# An antibody Fv against ribosomal protein bS6

The binder covers a stretch of β-sheet and adjoining loops on the small ribosomal subunit protein bS6 from Clostridia. This surface mixes aliphatic, aromatic and charged side chains.

Target sequence: MRQYELVFIVRTDLDEEATDALIEKVRGIAETNGAEIIKLEKWGKRRLAYEIKNSREGLYVIMNFKGDAAVAAELDRVLKITENILRHMIIREDEK

Starting Fv: VH: QITLKESGPTLVKPTQTLTLTCTVSGFSLTNYNVHWIRQPPGKALEWLGVIDDDGEKYYNAAFMSRLTITKDNSKNQVVLTMNNMDPVDTATYYCARSLIFSMVIAYWGQGTLVTVSS VL: DIQMTQSPSSLSASVGDRVTITCKASQDIEDNLAWYQQKPGKAPKLLIYDASNRHTGVPDRFSGSGYGTDFTFTISSLQPEDIATYFCQQAVSVPLTFGQGTKLEIK

Here is the predicted structure of the unmutated complex.
């Protein structure tokens, strides 16, 4: 089990309900695959250095969790195909 | 230990194409952006472009007509190709990795001086 | 493009002096500003990110402040090994842009 940090960027043109549902979906994937969630919080809207999927801003969400490599791989796979996620990064805390 | 190292020719003739390879270690190209930056002798740094973790590329408009950045995640390599070199392109070329959550450039290669002359 | 203008272009100071360098952005960049040290023949080294945060392993004598367009970099007590060129970089939008640098020498 290792500690990971997931950062993902959500489109800002979703309403609050859709945004919260997406965040809950991400948390649910981690928990269903055996992860322990340490922290999950919105950092807020930030300007993007370049346009991503026609957006110049995004909502940054941070999730710290303990899990194995399989959980990190499943999160990476799902987030890559999730349309309302502009970008994501999963980093082992010991590799930061 | 995070490292980046530039390799390629140090002398290029005008009109020729420059190809530089950045070999990385200590991190995965699937998780991080890699930038190319150059510094003409005695002058300010110039950002050339970036290839992100998904393989998307963003180029400085001043160079975009002759600039290509590609990568091979399995080989830990990022490649800069710059066409139609001119003596004003003489510079030290760096590859570098940014910090997480920002475009702040934190880990730099040692750089390679490329001289463009007849 | 966002232009970064540094002042002064060069500076001579004595060991133990407080040194201050400024950087001005042509547009509001909030706190998206980094400071670098570059010694002759070497790659730049990150000192300060997000205007005021020291990068890992950077001595306490280096600090930064500012928000918006006006930023300040300070060396609280100059050491002999601090001879270098210092420059800022905005990280808010591509193309990423750098100040022209401030060459720091010891009297």
């Amino acid at each position: 089990m290792r500690q990971y940090e997931l950062v993902f960027i959500v489109r800002t043109d979703l309403d609050e309900e859709a945004t919260d549902a997406l965040i809950e979906k991400v948390r649910g994937i981690a928990e269903t695959n055996g992860a322990e969630i340490i922290k999950l919080e919105k950092w807020g809207k930030r300007r993007l250095a370049y346009e991503i999927k026609n957006s110049r801003e995004g909502l940054y969400v941070i999730m710290n969790f303990k899990g194995d490599a399989a959980v990190a791989a499943e999160l990476d796979r799902v987030l890559k195909i999730t349309e309302n996620i502009l970008r994501h990064m999963i980093i082992r805390e010991d590799e930061k | 230990q995070i490292t980046l190292k530039e390799s390629g020719p140090t002398l290029v003739k005008p009109t020729q194409t420059l190809t530089l390879t950045c070999t990385v270690s200590g991190f995965s190209l699937t998780n991080y952006n890699v930038h190319w930056i150059r510094q003409p002798p005695g002058k300010a740094l110039e950002w050339l472009g970036v290839i992100d973790d998904d393989g998307e590329k963003y180029y400085n408009a001043a160079f975009m007509s002759r600039l290509t950045i590609t990568k091979d995640n399995s080989k830990n390599q990022v490649v800069l190709t710059m066409n139609n070199m001119d003596p004003v392109d003489t510079a030290t070329y760096y590859c570098a990795r940014s910090l997480i959550f920002s475009m702040v450039i934190a880990y730099w290669g040692q750089g390679t001086l490329v001289t463009v002359s007849s | 493009d966002i232009q970064m203008t540094q002042s002064p272009s060069s500076l001579s100071a004595s060991v133990g002096d407080r040194v201050t360098i400024t950087c001005k952005a042509s547009q509001d960049i909030e706190d998206n500003l980094a400071w670098y040290q570059q010694k002759p023949g070497k790659a730049p080294k990150l000192l300060i990110y997000d205007a005021s945060n020291r990068h890992t392993g950077v001595p306490d004598r280096f600090s930064g402040s500012g928000y918006g367009t006006d930023f300040t970099f300070t060396i609280s007590s100059l050491q002999p090994e601090d001879i270098a060129t210092y420059f800022c970089q905005q990280a808010v939008s591509v193309p990423l842009t750098f100040g022209q640098g401030t060459k720091l020498e010891i009297k």

Every structure and binding effect described here is computed, a plausible estimate rather than a measurement. Binder residues are marked heavy or light and numbered sequentially along each chain, not by an antibody convention. Each round modifies the parent sequence, the best design up to that point.

## Round 1: heavy position 33

The replacement is N to A at heavy position 33, in CDR-H1, where the asparagine only grazes target Y50 and R87. With alanine, the binder is predicted to hold the target about as firmly, and the parent sequence stays. Alanine makes no steady contact, which suggests that the amide contributes little.

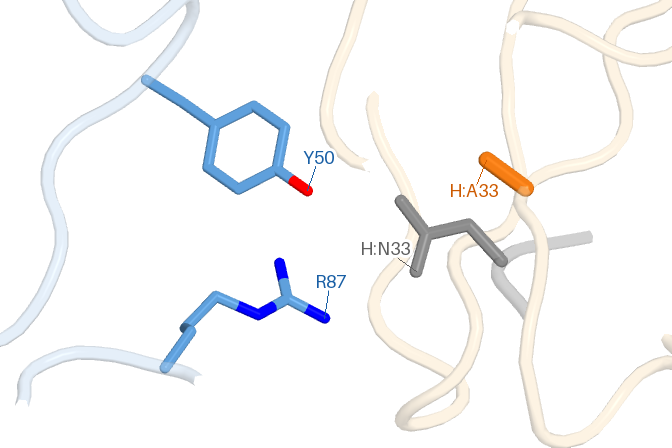
Heavy N to A at position 33 near target Y50 and R87, with the old side chain gray, the new one orange and target residues blue. Dashes in these pictures mark polar contacts in a single prediction; only those that persist from model to model count as bonds in the text.

## Round 2: light positions 28, 93 and 94

The light chain takes D to Y at position 28, S to M at position 93 and V to M at position 94. Light D28 makes a backbone hydrogen bond to target R47, and light S93 brushes target A49 and R56. Light V94 pairs backbones with target A49 and rests against A49 and Y50.

Predicted affinity is compromised, and the parent sequence stays. The variant cannot be placed reliably on the target. Three larger side chains may crowd the target loop, but their effects cannot be separated.

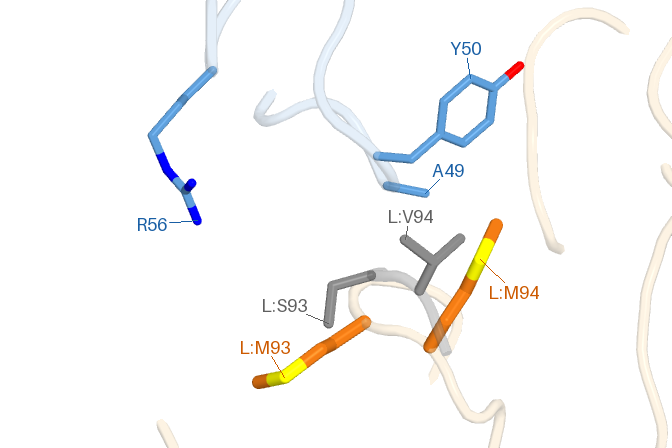
Light V to M at position 94 and S to M at position 93, with target A49, Y50 and R56.

## Round 3: heavy position 53

The replacement is D to Y at heavy position 53, in CDR-H2, where the aspartate forms a salt bridge with target R87. The variant is predicted to bind far tighter and becomes the parent sequence.

The tyrosine lies against target R87 and M89 and hydrogen-bonds to R87 and the H88 backbone. Heavy D52 meanwhile gains a salt bridge to target R87. The ring probably helps by adding buried surface while its neighbor preserves the charge pairing.

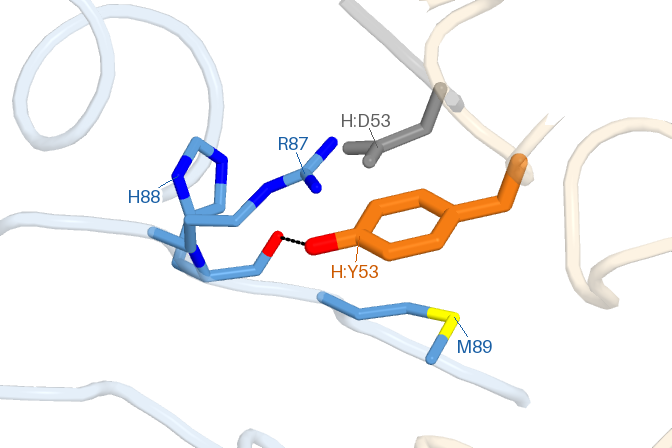
Heavy D to Y at position 53, with target R87, H88 and M89.

## Round 4: heavy position 31

The replacement is N to Q at heavy position 31, in CDR-H1, where the asparagine leans on target I91. A large impairment is predicted, so the parent sequence stays.

The longer amide instead touches target M89 and hydrogen-bonds to the I90 backbone, while heavy F101 gains contact with target R87 and H88. Leaving I91 may be costly, though the contacts do not readily explain so large a drop.

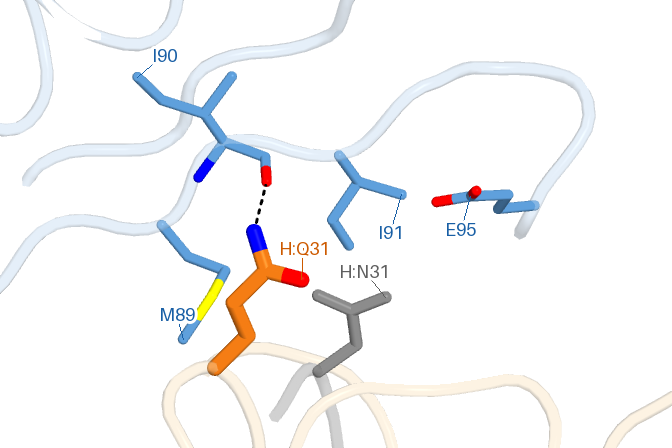
Heavy N to Q at position 31, with target M89, I90, I91 and E95.

## Round 5: light position 50

The replacement is D to A at light position 50, a CDR-L2 site with no steady target contact. This binder is expected to bind far less avidly than the parent sequence, which is kept.

Alanine makes no steady contact either, and heavy Y53 loses its hydrogen bond to target R87. Direct contacts explain little here, but the carboxylate may offer electrostatic attraction to nearby target R46.

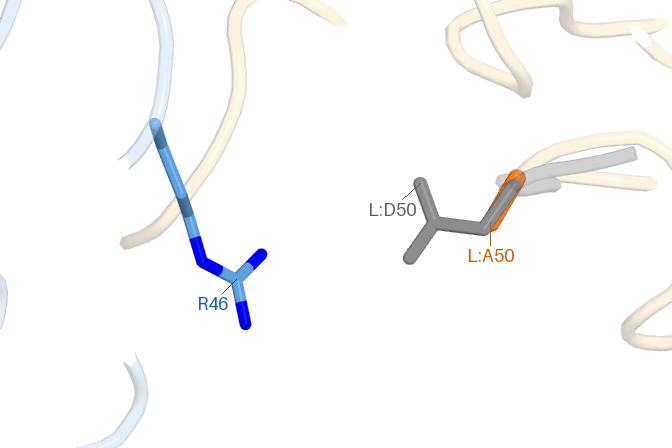
Light D to A at position 50, with target R46.

## Round 6: heavy positions 31, 52 and 53

The heavy chain takes N to S at position 31, D to N at position 52 and Y to D at position 53. Heavy N31 touches target I91, heavy D52 bonds to target Y50 and R87, and heavy Y53 engages target R87, H88 and M89.

The modelled grip loosens greatly, and the parent sequence stays. No dependable binding geometry emerges. Removing both the ring and its neighboring charge plausibly dismantles the arrangement around target R87.

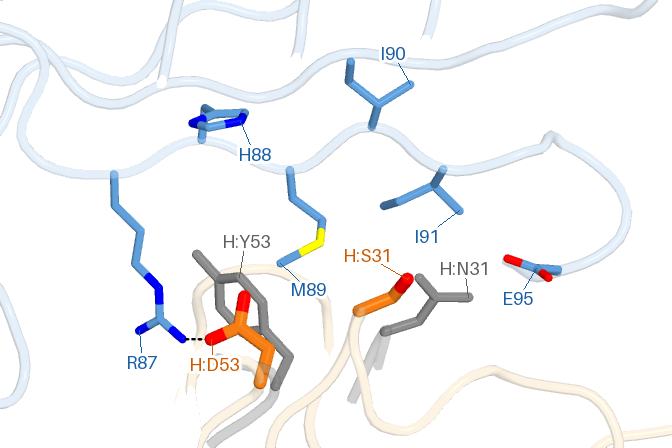
Heavy Y to D at position 53 and N to S at position 31, with target R87 through I91.

## Round 7: light position 30

The replacement is E to D at light position 30, in CDR-L1, where the glutamate now only skims target R47. With aspartate, the binder is predicted to hold the target more firmly, and the change is carried forward.

Light D30 forms a salt bridge with target R47. Elsewhere, heavy F101 gains contact with target H88, and light V94 loses its packing against target A49. The shorter side chain probably positions the same charge better.

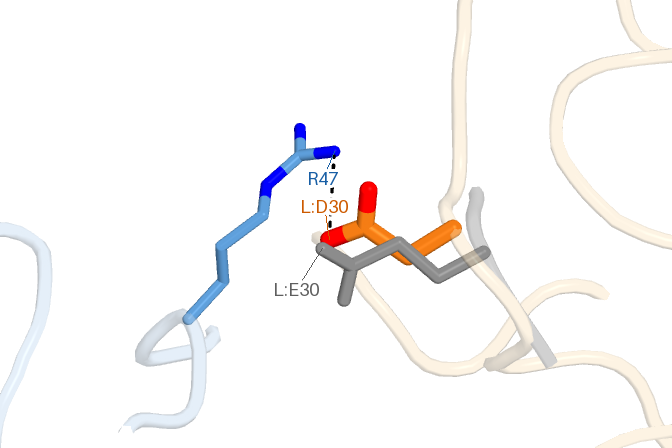
Light E to D at position 30, with target R47.

## Round 8: heavy positions 31, 58 and 101

The heavy chain takes N to K at position 31, Y to H at position 58 and F to L at position 101. Heavy N31 touches target I91, and heavy Y58 touches target Y50. Heavy F101, in CDR-H3, sits among target V7, I9, Y60, R87, H88 and M89.

Predicted affinity is greatly improved, and all three enter the parent sequence. The lysine lies along target M89 and I91 and hydrogen-bonds to the I90 backbone, while the histidine stays on Y50. The leucine occupies the same pocket, meeting target Y60 through a backbone hydrogen bond instead of packing.

New salt bridges join heavy E56 to target R87 and light D31 to target R46, although heavy Y53 loses its bond to the target H88 backbone. Better fit and charge pairing may both contribute, and no single replacement can take the credit.

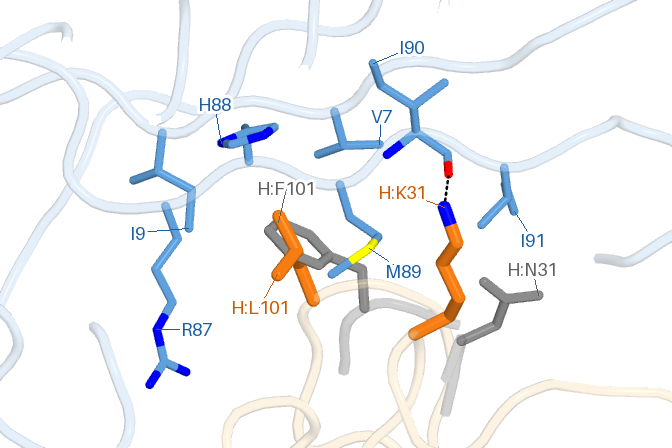
Heavy F to L at position 101 and N to K at position 31, with target V7, I9 and R87 through I91.

## Round 9: light position 92

The replacement is V to T at light position 92, in CDR-L3, where the valine rests on target R47. Variant and parent sequence are predicted to bind about equally, so valine stays.

Threonine keeps the contact, suggesting that a small branched shape suffices. Light D28 gains a salt bridge to target R47 and light V94 regains packing on target A49, without evident benefit.

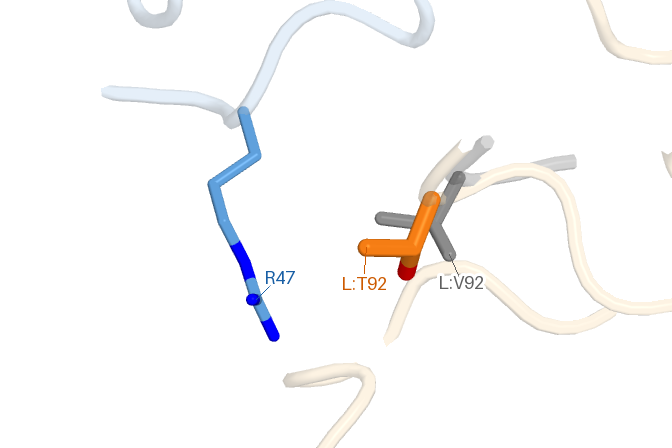
Light V to T at position 92, with target R47.

## Round 10: heavy positions 52 and 101, light position 30

The replacements are D to Y at heavy position 52, L to I at heavy position 101 and D to P at light position 30. Heavy D52 bonds to target Y50 and R87, heavy L101 fills the pocket by target V7 and I9, and light D30 pairs with target R47.

The prediction is a severe impairment, and the parent sequence stays. The bound arrangement is uncertain. Losing two arginine partners while reshaping the pocket residue offers several possible causes.

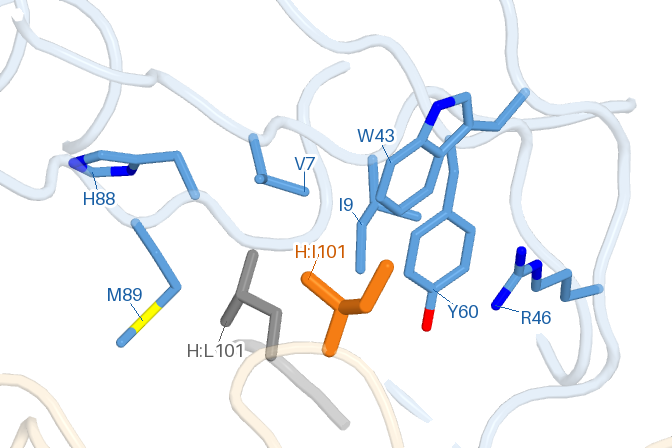
Heavy L to I at position 101, with target residues including V7, I9, W43 and Y60.

## Round 11: heavy position 58

The replacement is H to F at heavy position 58, in CDR-H2, where the histidine lies against target Y50. This binder is expected to bind less avidly than the parent sequence, which is kept.

Phenylalanine still meets target Y50, but heavy D54 and E56 lose their salt bridges to target R87. The polar ring may help organize this acidic loop.

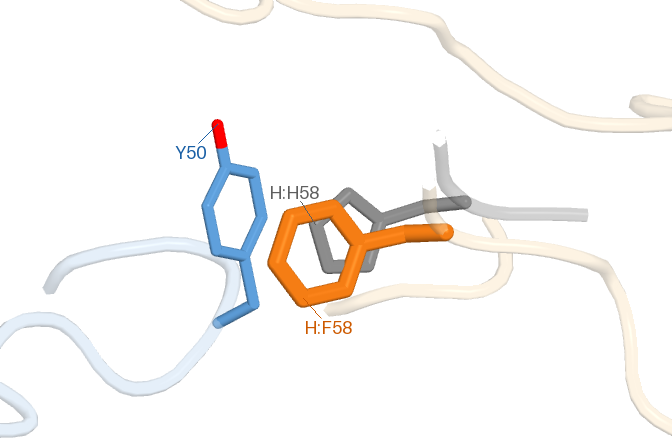
Heavy H to F at position 58, with target Y50.

## Round 12: heavy position 101

The replacement is L to D at heavy position 101. The leucine contacts target V7, I9, R87, H88 and M89, with a backbone hydrogen bond to Y60. The computed grip loosens sharply, so leucine stays.

Aspartate retains only target V7 and M89. Heavy K31, E56 and M103 lose contacts with target I91, R87 and Y50, respectively, although heavy Y53 regains its bond to the target H88 backbone. Burying a charge in a largely nonpolar pocket is probably expensive.

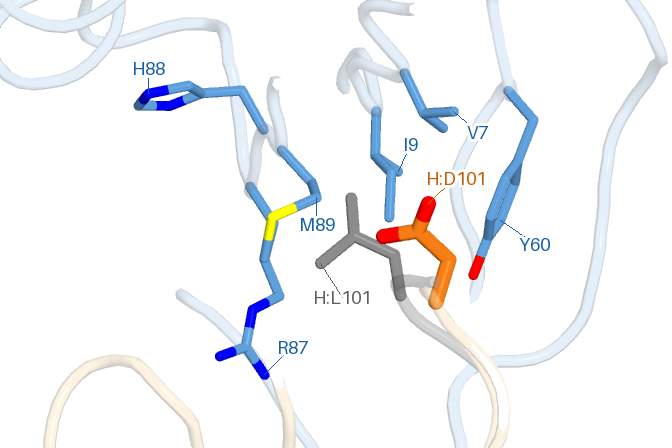
Heavy L to D at position 101, with target V7, I9, Y60 and R87 through M89.

## Round 13: heavy position 101

The replacement is L to I at heavy position 101, where the leucine spans the pocket from target V7 and I9 to R87, H88 and M89. With isoleucine, the binder is predicted to hold the target far less firmly, and leucine stays.

Isoleucine touches target V7, W43 and Y60 and keeps the backbone hydrogen bond, but leaves I9, R87, H88 and M89. Branching nearer the backbone apparently directs the same nonpolar bulk to a less useful place.

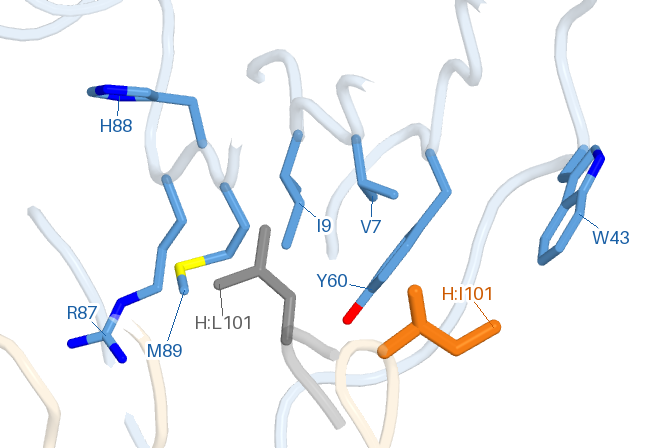
Heavy L to I at position 101, with target V7, I9, W43, Y60 and R87 through M89.

## Round 14: heavy positions 32, 100 and 101

The heavy chain takes Y to F at position 32, I to T at position 100 and L to F at position 101. Heavy Y32 touches target I91, heavy I100 covers target V7, M89 and I91, and heavy L101 fills the adjoining pocket.

Predicted affinity is badly compromised, and the parent sequence stays. Heavy F32 and F101 keep their predecessors' contacts, and heavy F32, R97 and Y107 gain contacts at target E95 or K96. However, heavy T100 no longer reaches target M89, and heavy M103 leaves target Y50. Thinner nonpolar cover may outweigh the gains, though no replacement is isolated.

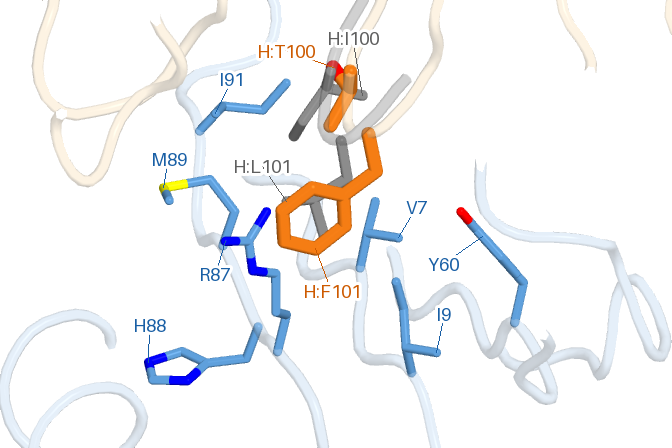
Heavy L to F at position 101 and I to T at position 100, with target residues including V7, I9, M89 and I91.

## Round 15: heavy position 97

The replacement is R to Y at heavy position 97, at the base of CDR-H3, where the arginine has only glancing contact with target E95 and K96. The variant is predicted to bind far more weakly, so the parent sequence stays.

Tyrosine makes no steady contact. Heavy K31 and Y32 lose target I91, and heavy Y53 loses target M89, suggesting that the arginine supports the surrounding loops.

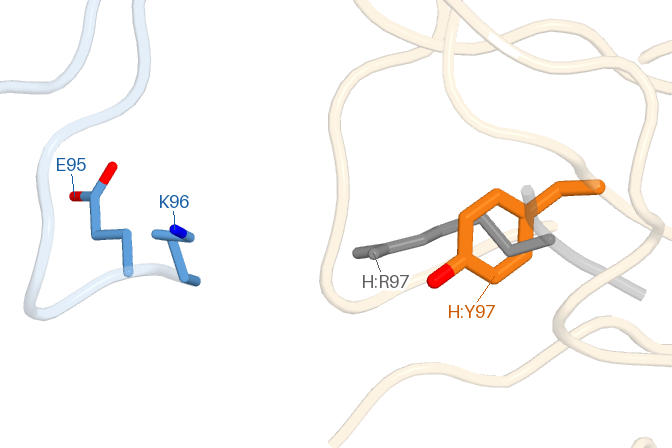
Heavy R to Y at position 97, with target E95 and K96.

## What the predictions favor

The best design overall carries the replacements of rounds 3, 7 and 8: heavy K31, Y53, H58 and L101, and light D30. It is predicted to bind far better than the start, through a confidently modelled interface.

Final Fv: VH: QITLKESGPTLVKPTQTLTLTCTVSGFSLTKYNVHWIRQPPGKALEWLGVIDYDGEKHYNAAFMSRLTITKDNSKNQVVLTMNNMDPVDTATYYCARSLILSMVIAYWGQGTLVTVSS VL: DIQMTQSPSSLSASVGDRVTITCKASQDIDDNLAWYQQKPGKAPKLLIYDASNRHTGVPDRFSGSGYGTDFTFTISSLQPEDIATYFCQQAVSVPLTFGQGTKLEIK

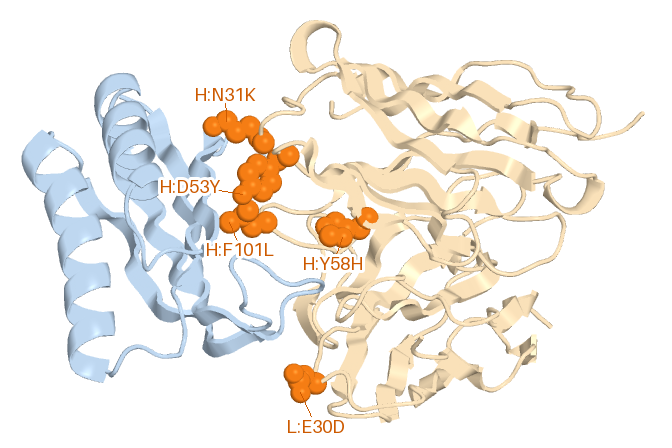
The whole final complex, with the target pale blue, the binder pale orange and side chains that differ from the start as orange spheres.

On the sheet, the predictions favor closely fitted nonpolar cover. Heavy I100 and L101 cover target V7, I9, M89 and I91, with heavy K31, Y32 and Y53 alongside. Position 101 prefers leucine to either isoleucine or aspartate, and position 53 prefers tyrosine to aspartate.

Around that core, they favor acidic partners for the target's arginines: heavy D52, D54 and E56 for R87, light D31 and D50 for R46, and the short light D30 for R47. Heavy H58, heavy M103 and light V94 hold the target loop at A49 and Y50.

Alanine at heavy 33 and threonine at light 92 appear tolerated. The predictions argue against glutamine at heavy 31, phenylalanine at heavy 58 and enlarging light 28, 93 and 94 together. They also favor keeping heavy R97 and light D50, since a residue with little direct contact can still be costly to replace.